# Fitting a minibinder to a cyanobacterial DUF6883 protein

A lone tyrosine sits on a helix at this site, on a surface rich in lysine and arginine. The target is a DUF6883 domain-containing protein from Cyanophyceae, and the design is a 65-residue minibinder. All structures and outcomes here are computed, with no experiments behind them.

Target sequence: MCGESRKHGSEWESGVVKPPSTPNNGNQAEISLQKLVGYCLNQEHSSGKHKARVFASVLGITTNNAEVLRELIQKAAIEGEVIQQDITDFGQQFKVDWTVPNTAGIELRTIWEITLTNSNPRLISAFLKL

Starting binder: GNEDDDEDEDVKEFKEFFEENIDEFPEETQKELKEMFKKATDEDGLSAFYALFTELLLELKKKKG

Backbone model:
């Protein structure tokens, strides 16, 4: 009677694997607070001061609350969408886009590196895009 | 990763961001912004333009609702 009834389409037709949607080992992301304070949020850095002004004006993040940015970047590493990957003989670099919560769709883009000797993503750069 | 790597990556990303969003503006504004972008020949200048361009783009998107 109920011998076999697999129906076309009853399994996961959506089982086609999308590209990895989140970074591998994102919960082990290495995010240097010194890089955030010394460059991304440093309003006295020769060229970084302009990016620092954007973080301050758009999200209210400065060196005084740098941990807020670090937490946003950590969330991006776990939940963000990998939008581009470059694989080399020495490892992998990839871009992640993540929508900052409670904003009108502001995206935080982060750039990450994984090497042959360190499988944890290491933050290279972070900036805001609309 | 050192500071030089961060700045080089930022330059690439700022240019891409500009190219992806310049068409949002009216033609006369696009012309003006492209001239400013052309004059932004070093990292400090390009980063300053990124900040300005971001502010203008935010204002533009607010008007659209």
């Amino acid at each position: 009677m109920c011998g076999e009834s697999r129906k076309h389409g009853s399994e996961w037709e959506s089982g086609v694997v999308k590209p990895p949607s989140t970074p591998n080992n994102g919960n082990q992301a290495e995010i240097s607070l010194q890089k955030l304070v010394g460059y991304c949020l440093n309003q006295e850095h020769s060229s970084g001061k302009h990016k620092a002004r954007v973080f301050a004006s758009v999200l209210g993040i400065t060196t005084n609350n740098a941990e807020v940015l670090r937490e946003l970047i950590q969330k991006a590493a776990i939940e963000g969408e990998v939008i581009q990957q470059d694989i080399t003989d020495f490892g992998q670099q990839f871009k992640v886009d993540w929508t900052v919560p409670n904003t009108a769709g502001i995206e935080l883009r982060t750039i990450w590196e994984i090497t042959l000797t360190n499988s944890n993503p290491r933050l290279i750069s972070a900036f805001l895009k609309l | 990763g050192n500071e030089d790597d961060d700045e080089d990556e930022d330059v690439k990303e700022f240019k891409e961001f500009f190219e992806e969003n310049i068409d949002e503006f009216p033609e006369e504004t696009q012309k003006e912004l492209k001239e400013m972008f052309k004059k932004a020949t070093d990292e400090d200048g390009l980063s300053a333009f990124y900040a300005l361009f971001t502010e203008l783009l935010l204002e533009l998107k607010k008007k659209k609702g």

Each candidate is made from the running best and compared with it. Changes are always in the binder.

## Helix 3 and target Arg53

The first candidate is Leu52Asp, in binder helix 3. The starting design has no reliable docked position, so the leucine has no partners to report. I'd call this a predicted winner for binding, and it becomes the running best. Asp52 forms a salt bridge with target Arg53, which probably helps fix the helix on this basic surface.

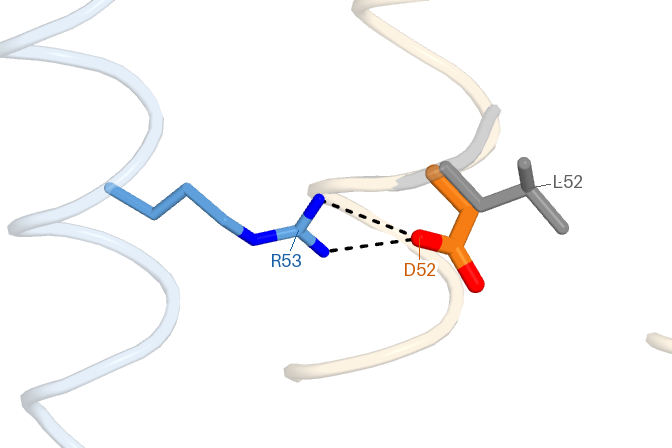
Leu52Asp beside target Arg53, with the old side chain gray, the new one orange and target residues blue. Dashes in these pictures mark polar contacts in a single prediction; only those that persist from model to model count as bonds in the text.

## Around target Tyr39 and His50

Asp6Ala removes a helix 1 salt bridge to target Lys35. Its predicted affinity comes out far ahead, and the change is kept. Ala6 rests against target Tyr39, as does binder Glu3 now, while binder Asp5 pairs with target Lys35 and Arg122. A methyl group likely suits the aromatic ring better, leaving charge pairing to its neighbor.

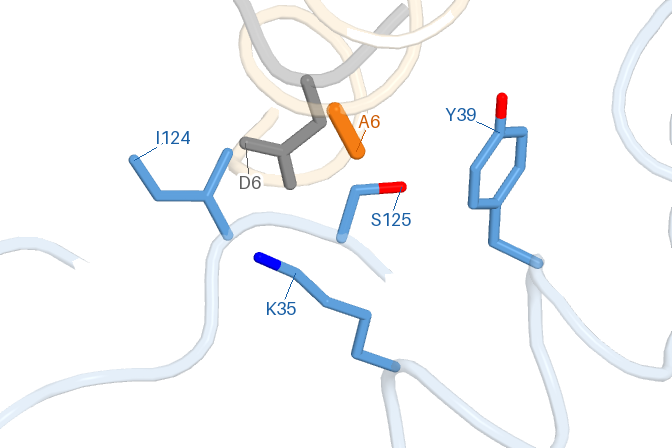
Asp6Ala with target Lys35, Tyr39, Ile124 and Ser125.

Ser47Ala alters a helix 3 serine lying against target His50. The computed verdict is neutral for binding, so serine stays. Alanine touches both His50 and the target's own Ser47, suggesting that the binder's hydroxyl contributes little.

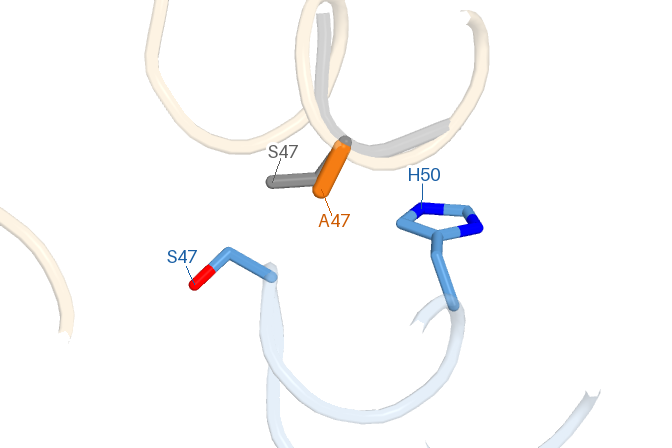
Binder Ser47Ala with target Ser47 and His50.

Glu3Ile/Asp44Glu/Glu55Leu spans both contacting helices. Glu3 lies against target Tyr39, Asp44 has no consistent partner, and Glu55 pairs with target Arg53. Modelled affinity improves over the running best, and all three carry forward. Ile3 covers target Gly38 and Tyr39, while Glu44 reaches target Ser46 and pairs with Lys49. Leu55 only grazes the target, but Arg53 gains a backbone hydrogen bond from binder Ala48 and contact with binder Ala51. These gains apparently outweigh losses that include binder Glu20's bridge to target Lys129, though no single change can take the credit.

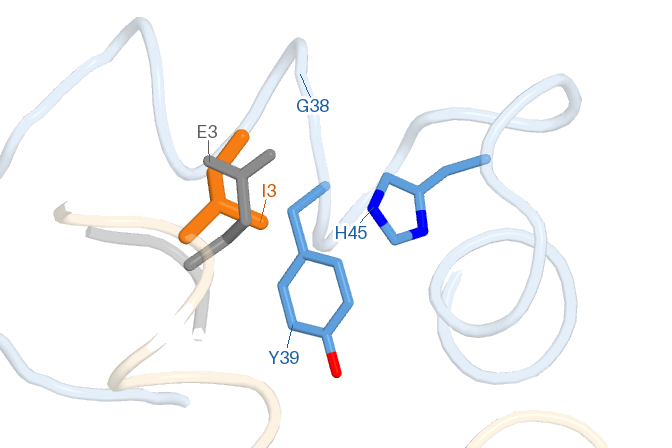
Glu3Ile with target Gly38, Tyr39 and His45.

## Helix 1 along the target's strands

In Ala6Thr/Glu13Gly, the outgoing alanine touches target Lys35, Tyr39 and Ser125. The glutamate lies across target Ile111 and Phe127 and pairs with Lys95 and Arg109. The predicted binding outlook is strongly negative, and the pair is dropped. Thr6 adds hydrogen bonds to target Lys35 and the Ile124 backbone, but Gly13 merely brushes Phe127, and binder Asp5 loses its salt bridges. Stripping out the glutamate, putting glycine in a helix and crowding position 6 could each contribute.

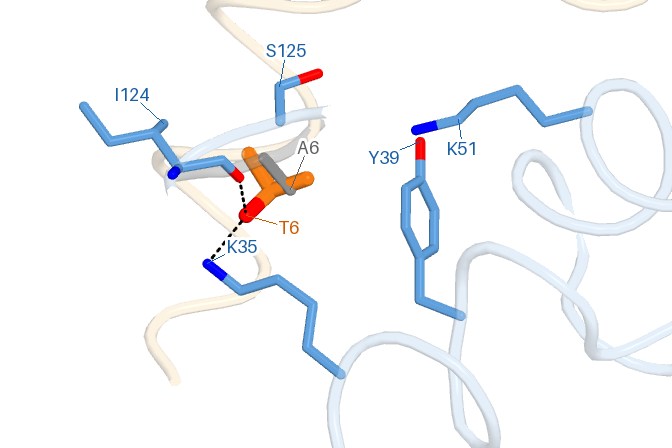
Ala6Thr with target Lys35, Tyr39, Lys51, Ile124 and Ser125.

Glu16Ile replaces another salt bridge partner of target Lys95. The calculation predicts essentially unchanged binding, so glutamate remains. Isoleucine hardly reaches Lys95. That bridge seems dispensable, perhaps because binder Glu13 already pairs with the same lysine.

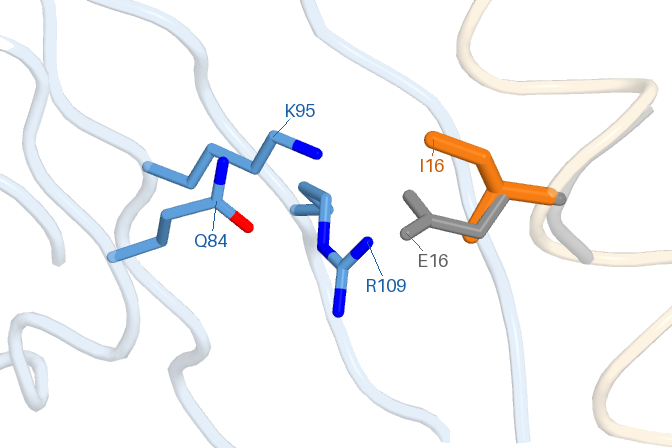
Glu16Ile with target Gln84, Lys95 and Arg109.

## The target's histidines and C-terminus

Glu7Asn/Ala51Thr changes a glutamate that touches target Tyr39 and His45 and hydrogen-bonds to target Ser47, plus an alanine nestled against target His50 and Arg53. I'd call it a heavy loser for predicted binding, and it is discarded. The complex no longer settles into a trustworthy arrangement, so there are no new contacts to read and neither change can be singled out.

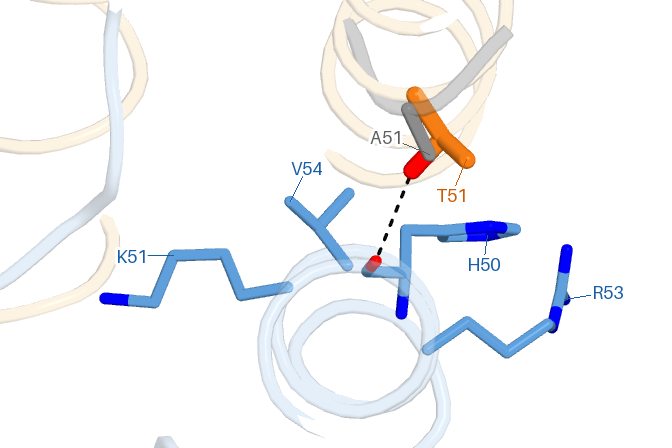
Ala51Thr with target His50, Lys51, Arg53 and Val54.

Leu57Lys swaps a helix 3 leucine resting on Leu130, the last target residue. Predicted affinity comes out behind the running best, so leucine stays. Lysine keeps that contact and hydrogen-bonds to the Leu130 backbone, but binder Lys61 loses touch with Leu130. The new bond probably does not repay the loss of leucine's nonpolar fit.

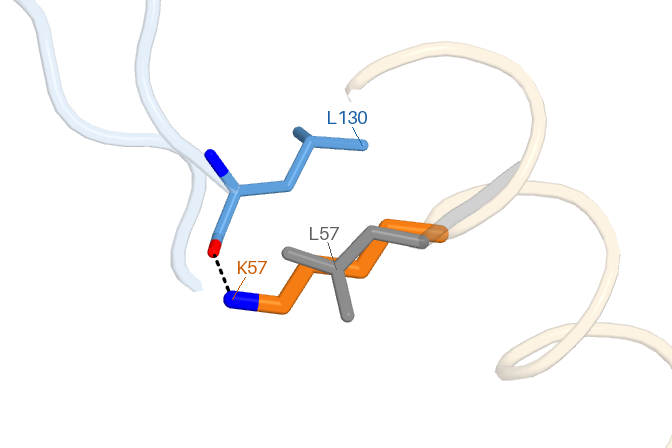
Leu57Lys beside target Leu130.

Ala51Ile, on its own, enlarges the alanine against target His50 and Arg53. The computed verdict is strongly destabilizing for binding, and alanine is retained. Isoleucine touches target His50 and Val54 but not Arg53. Binder Ala48 loses its backbone hydrogen bond to Arg53, and binder Phe14 leaves target Lys51. I infer that a branched side chain keeps the helix from seating closely, which would also fit the earlier threonine candidate.

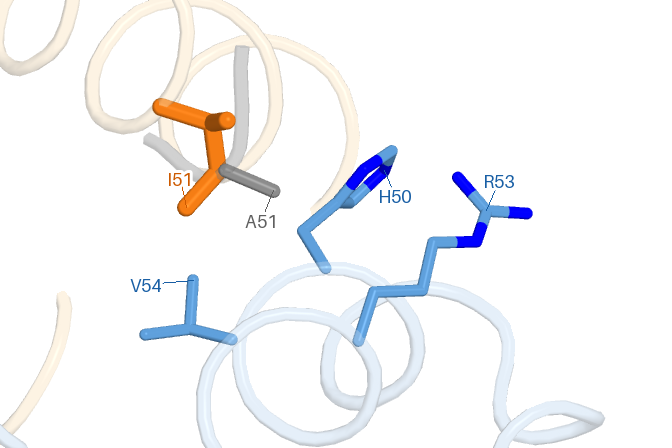
Ala51Ile with target His50, Arg53 and Val54.

## The contact face of helix 1

Asn2Phe/Glu7Val/Phe14Met comes next. Asn2 makes a backbone hydrogen bond to target Lys35, Glu7 engages target Tyr39, His45 and Ser47, and Phe14 leans on target Lys51 and Phe127. Modelled affinity is diminished, and none of the changes is kept. Phe2 makes only glancing contact, Val7 retains just Tyr39, and Met14 just Lys51, which binder Tyr50 no longer touches. The thinner interface plausibly explains the decline, but the blame cannot be divided.

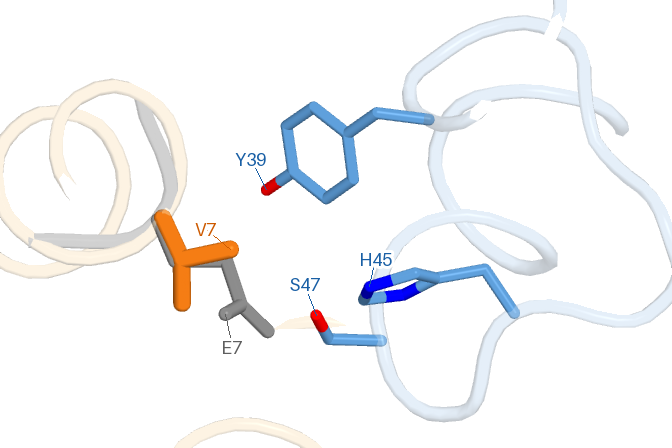
Glu7Val with target Tyr39, His45 and Ser47.

In Glu9Tyr/Leu58Ile, the glutamate hydrogen-bonds to target Gln93 and lies on Ile111 and Ile124, while the helix 3 leucine touches target Leu130. The predicted binding outlook is neutral, so the running best stands. Tyr9 keeps the same partners and Ile58 adds target Val58 and Ile106, but binder Asp5 loses its salt bridges and binder Ile3 leaves target Gly38. Gains and losses may simply cancel.

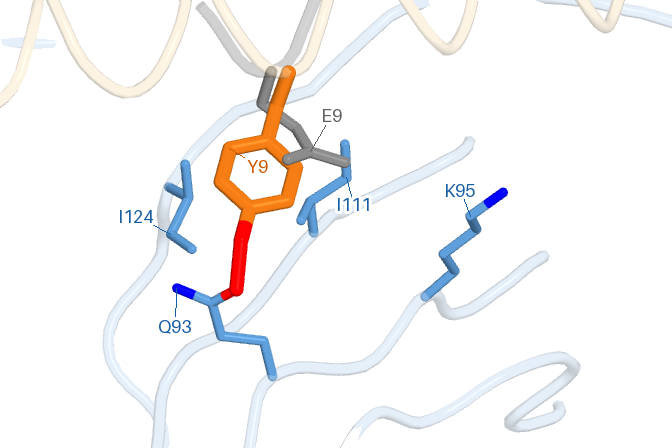
Glu9Tyr with target Gln93, Lys95, Ile111 and Ile124.

Asp10Trp replaces an aspartate that hydrogen-bonds to target Tyr39 and Ser125 and pairs with Lys51. The calculation predicts much weaker binding, and the change is rejected. Tryptophan contacts only target Phe127, while binder Ile3 comes away from target Gly38 and Tyr39. The short carboxylate likely ties together a polar network that a bulky ring cannot reproduce.

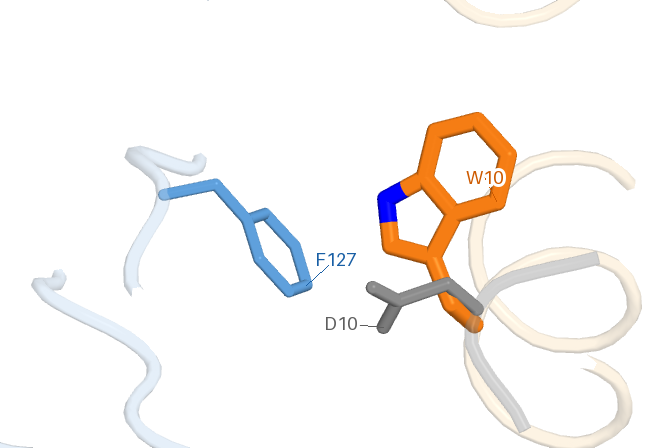
Asp10Trp with target Phe127, the old binder laid onto the new pose.

## Helix 3 and the patch around target Leu130

Leu57Ile reshapes the side chain touching target Leu130. I'd call it a predicted loser for binding, so leucine stays again. Isoleucine still meets Leu130, and binder Leu58 even gains target Val58, so the contacts don't explain the drop. Together with the lysine result, it suggests a preference for leucine's particular shape.

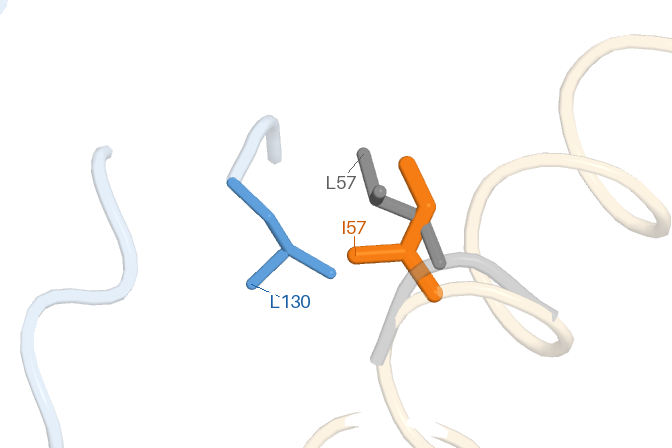
Leu57Ile beside target Leu130.

Asn2Asp/Thr54Met changes the asparagine with the backbone hydrogen bond to target Lys35 and a threonine that only skims target Val54, Leu128 and Leu130. Predicted affinity comes out ahead, making this the running best. Asp2 pairs with target Arg122 as binder Asp5 gives up its bridges, and Met54 lies along target Leu128, Lys129 and Leu130. The new charge pair, methionine's longer reach or both could be responsible.

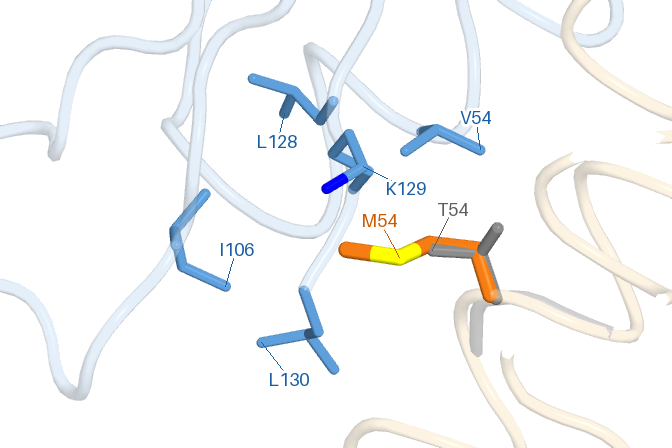
Thr54Met with target Val54, Ile106, Leu128, Lys129 and Leu130.

Leu58Ile now appears alone, with the leucine touching target Val58 and Leu130. The computed verdict is neutral for binding, and it is not adopted. Isoleucine keeps Val58 and exchanges Leu130 for target Ile106, apparently an even trade.

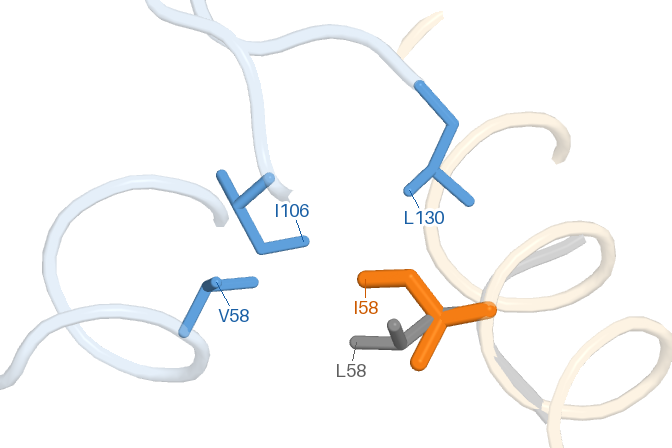
Leu58Ile with target Val58, Ile106 and Leu130.

Met54Phe puts a ring where methionine runs along target Leu128, Lys129 and Leu130. Modelled affinity is retained, and methionine stays. Phenylalanine keeps those partners and adds target Val54 and Val58, but binder Tyr50 loses that same Val54. The ring may mostly take over packing that its neighbor already supplies.

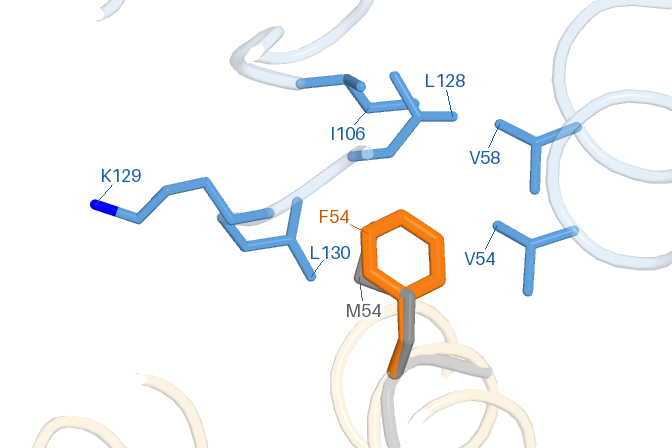
Met54Phe with target Val54, Val58, Ile106 and Leu128 through Leu130.

Leu58Asn makes the residue against target Val58 and Leu130 polar. The calculation predicts about the same binding, so leucine remains. Asparagine touches only Leu130. As with isoleucine, the tolerance suggests that this position carries little of the interface.

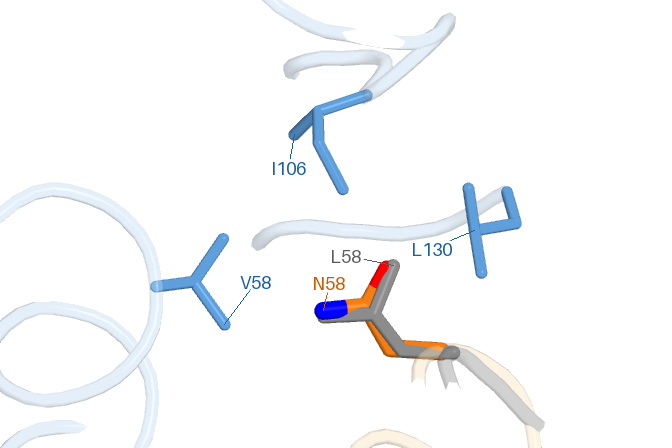
Leu58Asn with target Val58, Ile106 and Leu130.

## The whole interface

The overall best design is Asn2Asp/Glu3Ile/Asp6Ala/Asp44Glu/Leu52Asp/Thr54Met/Glu55Leu. It is predicted to bind far better than the start, with a confidently modelled interface.

Final binder: GDIDDAEDEDVKEFKEFFEENIDEFPEETQKELKEMFKKATDEEGLSAFYADFMLLLLELKKKKG

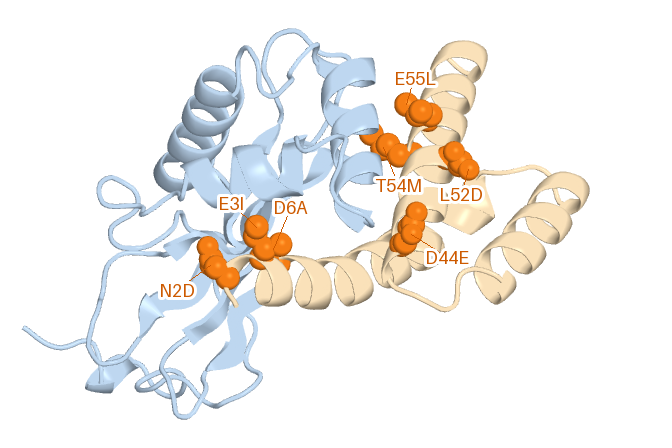
The final complex, with the target pale blue, the binder pale orange and side chains that differ from the start as orange spheres.

The predictions favor acidic side chains placed to meet the target's basic ones. The cleanest evidence is for binder Asp10 at target Lys51, Tyr39 and Ser125, and binder Asp52 at target Arg53. Binder Asp2, Glu7, Glu13 and Glu44 also make polar contacts, though their support comes only from combined changes.

The models also favor alanine at binder positions 6 and 51, against target Tyr39 and His50 respectively, and leucine at 57 against target Leu130. Isoleucine at binder position 3 and methionine or phenylalanine at 54 fit the nonpolar contacts at either end. Binder positions 16, 47 and 58 tolerate the substitutions tried.

On these predictions, avoid aspartate at binder position 6, a bulky ring at 10, branched side chains at 51, and lysine or isoleucine at 57, and be wary of removing the glutamates at 7 and 13.